# Tuning a minibinder against a PadR transcription regulator

The starting design is a helical minibinder of 88 residues that lays its fourth helix across the target, a PadR N-terminal domain-containing transcription regulator from Actinomycetes.

Target sequence: MVAVESQPADDTERQTQLLRGALDMCLLALLAREPAHGYELVRRMATAGFGAISYGTIYPLLTRMRRLGLVADEQQVSPTGPPRKVYALTDSGRVQLAAWQQQWTRFADTVAAVLTAPDHSPTRS

Starting binder: MESIKEIVNKMLSELSEEAREEIFEFFKEFIKAPPEEQQELLAKGAKRYLKLFKKYGAKTDEDAIQLFHDIAEEVFLEYYEEDFFELQ

The two are predicted to dock like this:
């Protein structure tokens, strides 16, 4: 076994797969805090530490959440410019977010337990 | 007050067919680009279409950026949703 650092180029696909499981939850969480335009959502995800996320990823996600009734689009008045299309969480979206947050917490706890399990536990298995 | 969807549809309908094809190809490039390239394309698009966006109410760079994104979303929904995603 050679002591080689990770292959950074190959880590992009793995990182994308890991993020896929959390993107819809994080999108709803951001909207629960405040309604937002799609551009603002991309910026907020980047600021939160998820890195750059393509609009080719965000737009389909918003479309799916709207079709599922978890978000709705609204017009926000602008004093001097064009109106803004913003997304807001629905009541169903708030219920779904809470369920996903609990599911994520259980998932994360399971992974952490496996990663930190003692090597000499006598009752494992 | 006109909705963003009405503004975008009006804008696209008032363009010549050639101009409409050009803007669709630019938005295709933008939507398909890797996220690290999209910021540069956003700046190019906002600058390239600034006169058009001002005609439809944009007054600041922020207005132009937000209108660019609204157009991209409408183009995406109209022409790419079913081809681009496995939504059922």
């Amino acid at each position: 076994m050679v002591a080689v650092e990770s292959q950074p180029a190959d880590d992009t696909e793995r990182q994308t797969q890991l993020l896929r499981g959390a993107l819809d939850m994080c999108l709803l969480a951001l909207l629960a805090r405040e309604p937002a335009h799609g551009y603002e959502l991309v910026r907020r995800m980047a600021t939160a530490g998820f890195g750059a996320i393509s609009y080719g990823t965000i737009y389909p996600l918003l479309t799916r959440m709207r079709r599922l009734g978890l978000v709705a689009d609204e017009q926000q008045v602008s004093p001097t410019g064009p109106p803004r299309k913003v997304y807001a969480l629905t009541d169903s979206g708030r219920v779904q977010l809470a369920a996903w947050q609990q599911q994520w917490t259980r998932f994360a706890d399971t992974v952490a337990a496996v990663l930190t399990a003692p090597d000499h536990s006598p009752t494992r298995s | 007050m006109e909705s963003i969807k009405e503004i975008v549809n009006k804008m696209l309908s008032e363009l010549s067919e050639e101009a409409r094809e050009e803007i669709f190809e630019f938005f295709k490039e933008f939507i398909k680009a890797p996220p690290e390239e999209q910021q540069e394309l956003l700046a190019k698009g906002a600058k390239r279409y600034l006169k058009l966006f001002k005609k439809y109410g944009a007054k600041t760079d922020e207005d132009a950026i937000q209108l660019f994104h609204d157009i991209a979303e409408e183009v995406f929904l109209e022409y790419y949703e079913e081809d681009f995603f496995e939504l059922q």

The structures and binding effects here are all model predictions, and experiments might show something different.

Along the binder's helix 4, Q66, H69 and D70 gather around target H37, while E73 reaches target Y59, K85 and Y87. Helices 2 and 3 meet the target stretch from A52 to Y55, and helix 1 rests against target P83, R84 and K85. Each variant is built on the best design so far, called the template, and compared with it.

## 1. A58L

So here's the deal with the A58L variant: it is predicted to bind worse. Alanine in this binder loop only grazes target P82, whereas leucine presses against it. Contacts shift elsewhere too, with binder I65 and H69 both leaving target Y39, so the extra bulk may be nudging the binder out of place.

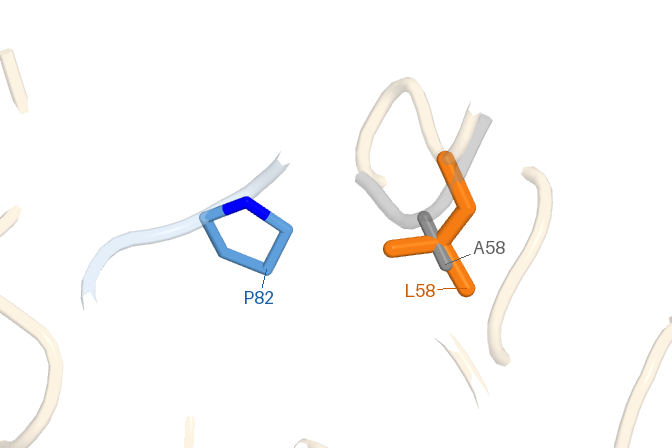
A58L beside target P82, with the old binder laid onto the new pose, the old side chain gray, the new one orange and the target blue. The close-ups each come from a single predicted structure, whose polar contacts are dashed; the text follows the consensus of the predictions, so the two can differ.

## 2. P35F

For the P35F variant, the predicted verdict is an equivalent binder. Phenylalanine in helix 3 keeps proline's contacts with target A52, I53 and S54 and extends to A46. Covering more of this patch brings no evident reward.

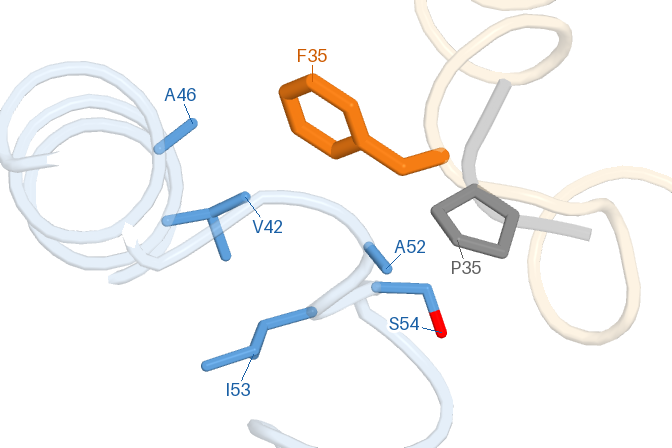
P35F with target V42, A46, A52, I53 and S54.

## 3. D70T

The thing to know about D70T is that it leaves the predicted interaction about as strong as before. The helix 4 aspartate hydrogen-bonds to target H37, while threonine finds no lasting partner. That bond appears dispensable.

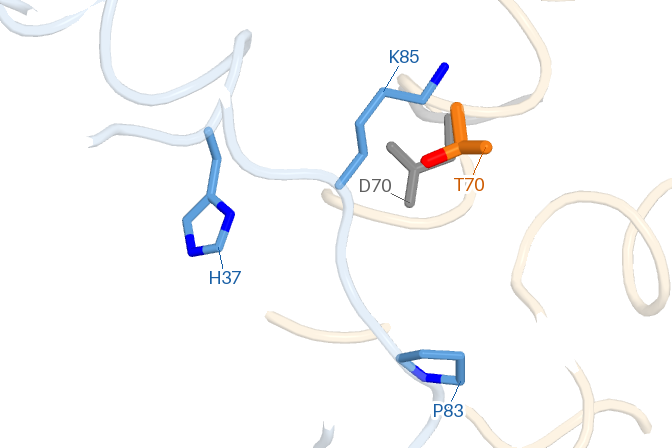
D70T with target H37, P83 and K85.

## 4. H69E

The H69E variant's computed affinity probably stays level with the template's. Histidine in helix 4 hydrogen-bonds to target Y55 and Y59. Glutamate bonds to target H37 and Y59 instead and still nestles against Y39 and Y55, so one polar arrangement seems to stand in for another.

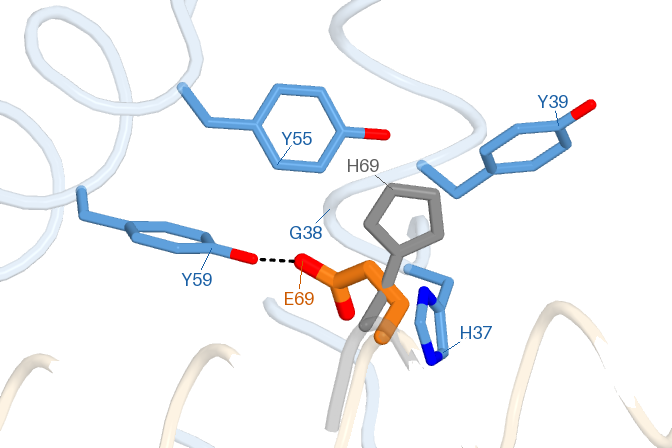
H69E with target H37, G38, Y39, Y55 and Y59.

## 5. E74I

Per the model, E74I probably does not alter affinity. Isoleucine gives up a salt bridge from helix 4 to target K85 and makes no steady contact in return. Binder E73 also pairs with that lysine, which may cushion the loss.

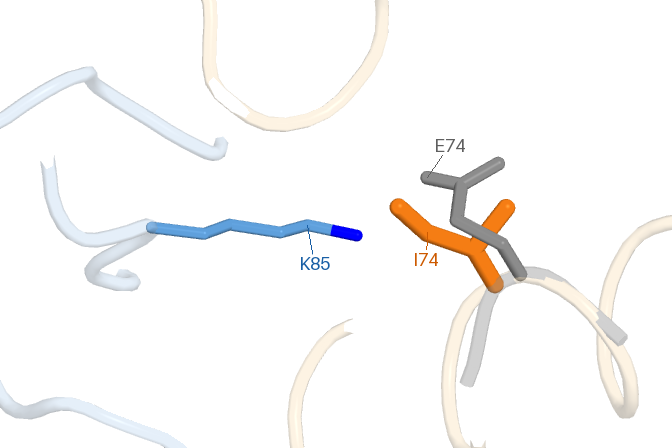
E74I beside target K85.

## 6. F30D

In this model, F30D appears to leave binding no better or worse. The helix 2 phenylalanine leans on target Y55, and aspartate does not. Binder F27 and I31 take up contact with that tyrosine, perhaps compensating for the missing ring.

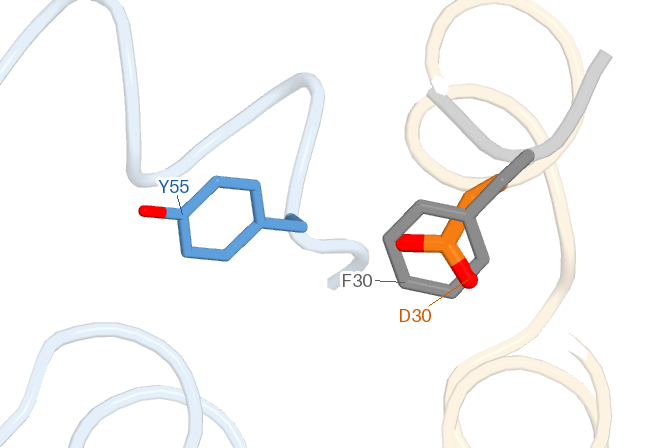
F30D beside target Y55.

## 7. L77Y

The L77Y variant is predicted to bind about the same. Leucine and tyrosine at this helix 4 position both rest on target T63, so the larger side chain finds no new partner.

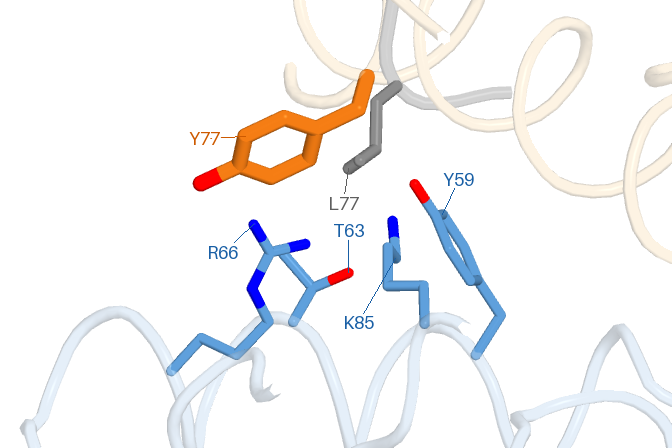
L77Y with target Y59, T63, R66 and K85.

## 8. G57V

For G57V, the predicted verdict is an impaired binder. The binder's loop glycine skims target T80, G81 and P82, and valine settles against P82. Glycine takes little room and permits backbone shapes that branched residues resist, and either property could matter where these two loops meet.

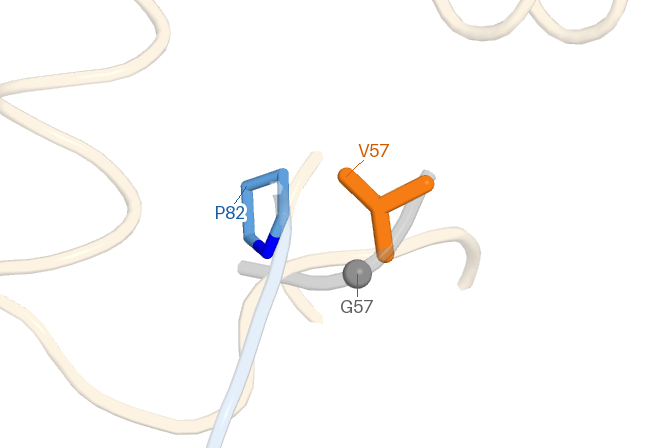
G57V beside target P82.

## 9. G57L

The thing to know about G57L is that it weakens the modelled interaction. Leucine turns glycine's glancing contact into packing against target G81. Together with G57V and A58L, this suggests that the binder loop is better left small, even when a larger residue adds contact.

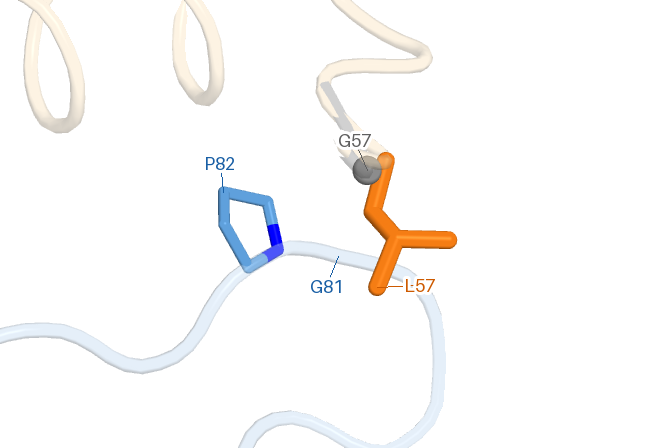
G57L with target G81 and P82.

## 10. F85H

The F85H variant's predicted affinity probably matches the template's. Phenylalanine near the end of helix 4 touches target P60, and histidine loses that hold. This peripheral contact seems to contribute little.

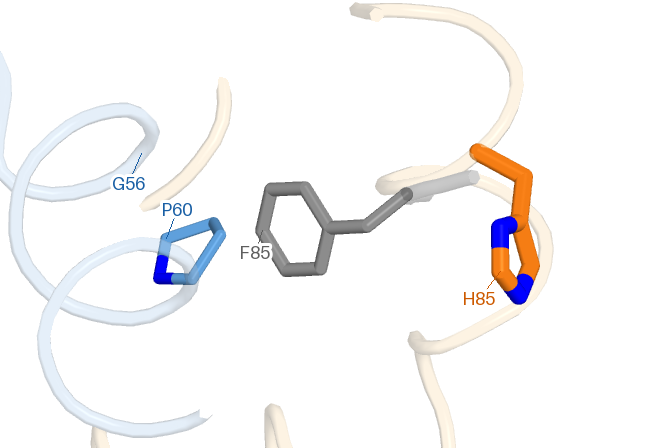
F85H with target G56 and P60.

## 11. L77N

Per the model, L77N probably leaves affinity unchanged. Asparagine only brushes target T63, where leucine sits snugly. Hydrophobic packing on that threonine therefore looks optional.

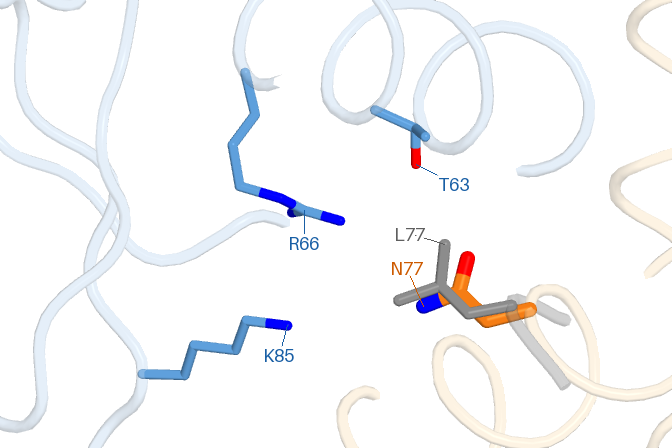
L77N with target T63, R66 and K85.

## 12. E81I

In this model, E81I appears to make no difference to binding. The helix 4 glutamate touches target T63 and forms a salt bridge with target R67, and isoleucine does neither. Charge pairs near an interface's edge compete with water, which may explain why this one can go.

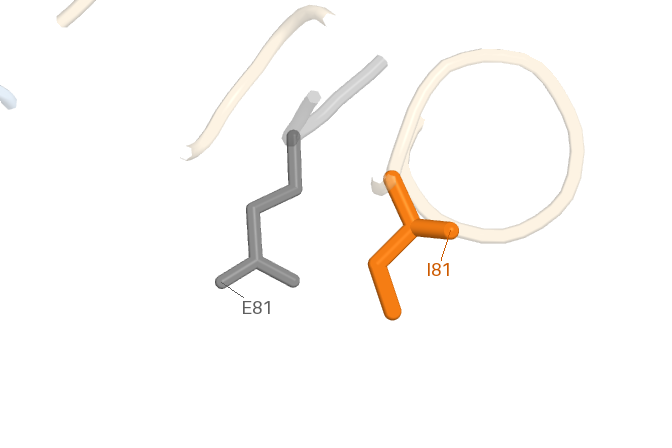
E81I with the old binder laid onto the new pose and no target residue near enough to draw.

## 13. L77E

So here's the deal with the L77E variant: it is predicted to bind better. Leucine's packing on target T63 gives way to a salt bridge with target R66. Since neutral tyrosine and asparagine make no difference here, the likely benefit is a negative charge within reach of that arginine. L77E joins the template.

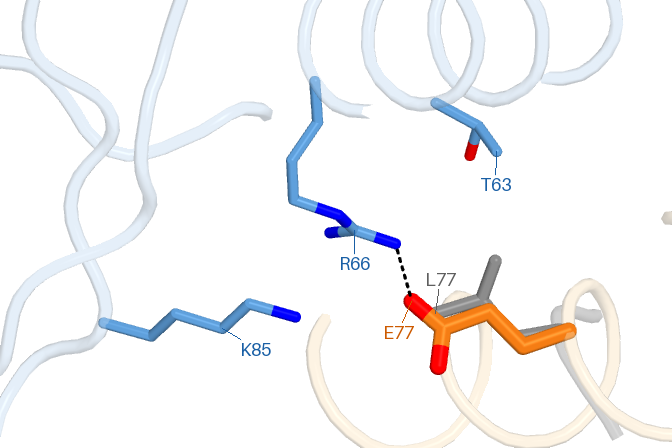
L77E with target T63, R66 and K85.

## 14. E73D

For E73D, the computed verdict is a weaker binder. Aspartate keeps the charge and the contact with target Y59, but loses glutamate's salt bridge to target K85 and hydrogen bond to target Y87. Being one carbon shorter, it probably cannot span the gap from helix 4. Binder E74 picks up the lysine without rescuing the variant.

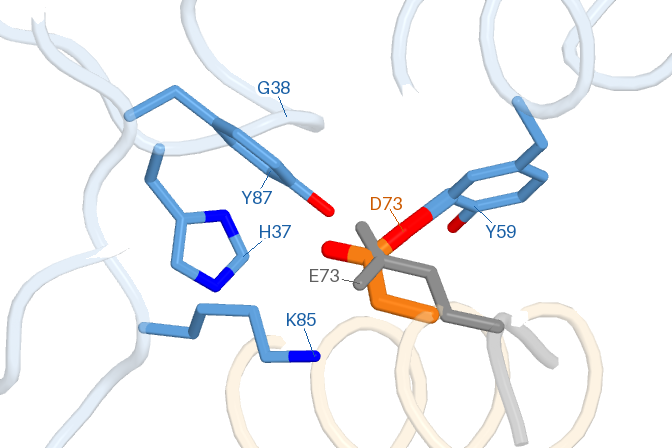
E73D with target H37, G38, Y59, K85 and Y87.

## 15. P35R

The thing to know about P35R is that it leaves predicted binding about where it was. Arginine covers target A52, I53 and S54 as proline does, and adds a hydrogen bond to the I53 backbone. With proline, phenylalanine and arginine faring alike, this position looks permissive.

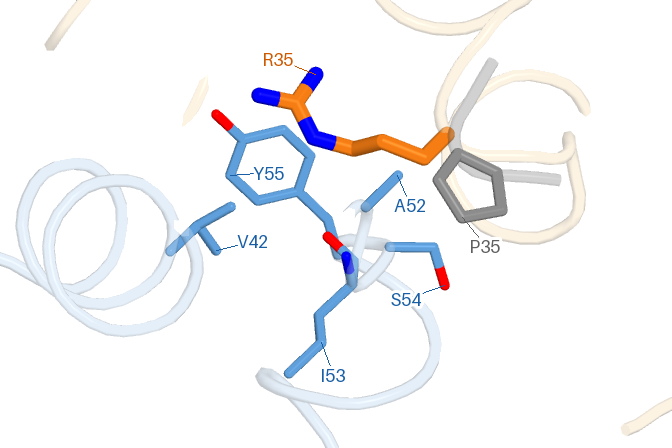
P35R with target V42, A52, I53, S54 and Y55.

## 16. D63E

The D63E variant's modelled affinity probably stays level with the template's. Early in helix 4, aspartate lies against target P82, while the longer glutamate hydrogen-bonds to target T80. The exchange along this target loop seems roughly even.

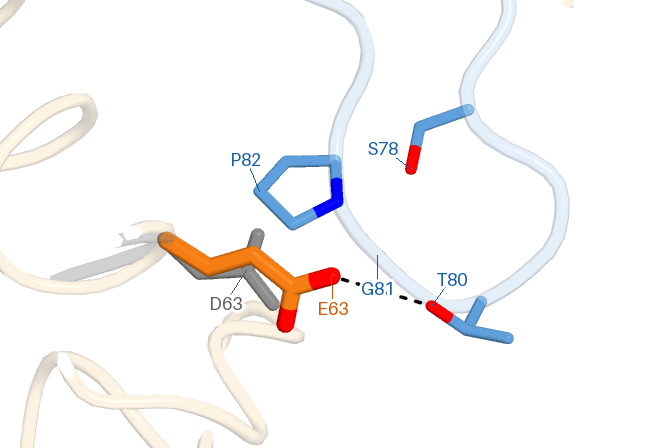
D63E with target S78, T80, G81 and P82.

## 17. Q66Y

Per the model, Q66Y boosts affinity by a large margin. Glutamine in helix 4 touches target H37 and R84 and hydrogen-bonds to the arginine. Tyrosine gives up that bond but still touches both residues, spreads onto target Y39 and E40, and hydrogen-bonds to E40. A broad ring with a polar tip plausibly suits this mix of aromatic and charged neighbors.

The surroundings change too. Binder E62 and D63 form salt bridges with target R84, D63 gains a hydrogen bond to target T80, and E62 no longer sits close to the like charge of target E40. These shifts may supply part of the gain. Q66Y joins L77E in the template.

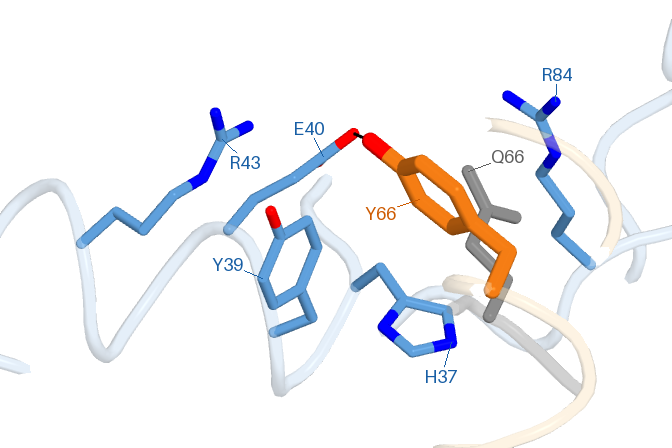
Q66Y with target H37, Y39, E40, R43 and R84.

## 18. Q38S

In this model, Q38S appears to leave the binder no better or worse at binding. Glutamine in helix 3 hydrogen-bonds to target S54 and the backbone of target Y55, whereas serine merely touches Y55. A new backbone hydrogen bond between binder I31 and target G56 may offset the loss. Binder E73 also lets go of its salt bridge to target K85, with no evident net cost.

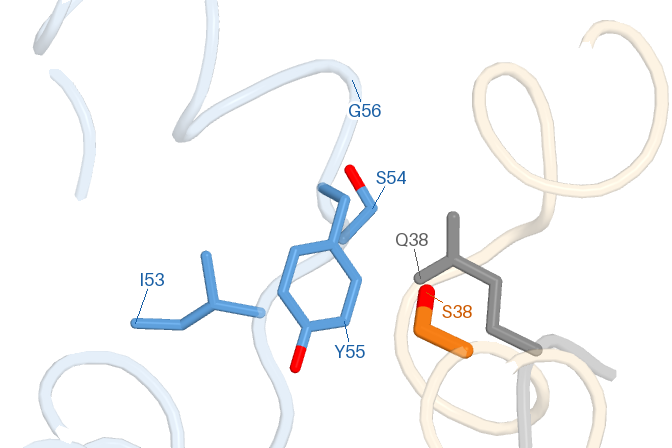
Q38S with target I53, S54, Y55 and G56.

## 19. E73L

The E73L variant is predicted to bind worse. Leucine still lies against target Y59 but cannot make glutamate's polar bonds to target K85 and Y87. Farther away, binder E62 loses its salt bridge to target R84. Both replacements for E73 forfeit the same bonds at that position, and because Q38S tolerates losing the K85 bridge, the Y87 hydrogen bond may be the more important one.

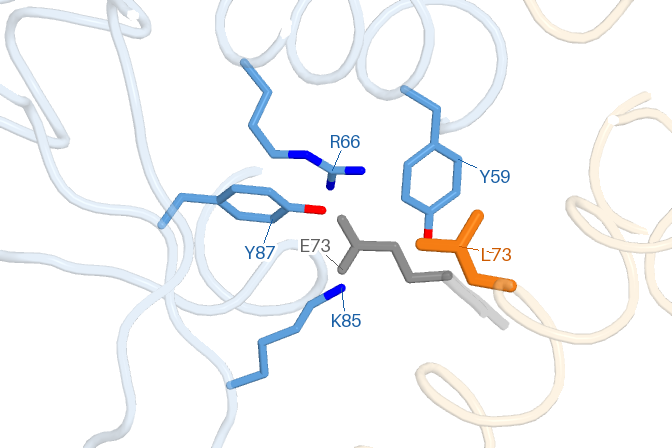
E73L with target Y59, R66, K85 and Y87.

## The final design

The best design carries L77E and Q66Y, both on helix 4. It is predicted to bind far better than the starting design, and its interface is modelled with confidence.

Final binder: MESIKEIVNKMLSELSEEAREEIFEFFKEFIKAPPEEQQELLAKGAKRYLKLFKKYGAKTDEDAIYLFHDIAEEVFEEYYEEDFFELQ

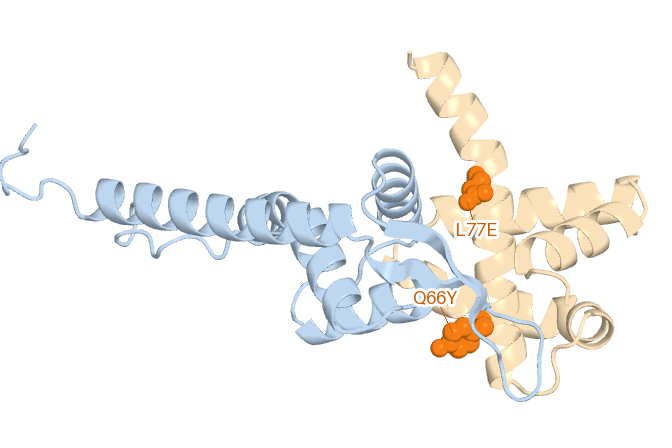
The final complex, with the target pale blue, the binder pale orange and the substituted side chains Y66 and E77 as orange spheres.

## What this target wants from a binder

The predictions favor a helix that brings an aromatic residue to the target's H37, Y39 and E40 patch and acidic residues to its nearby positive charges. Binder position 66 does best with tyrosine, which both packs and hydrogen-bonds. Position 73 favors glutamate, apparently for the reach and polarity to engage target Y87 and K85. Position 77 also favors glutamate, which pairs with target R66 and K85 in the final design.

Binder positions 30, 35, 38, 63, 69, 70, 74, 81 and 85 accept the substitutions tried, though only single changes were tested. The predictions argue against shortening binder E73 or making it hydrophobic, and against bulky hydrophobic side chains at binder positions 57 and 58, where glycine and alanine seem a better fit beside the target's T80 to P82 loop.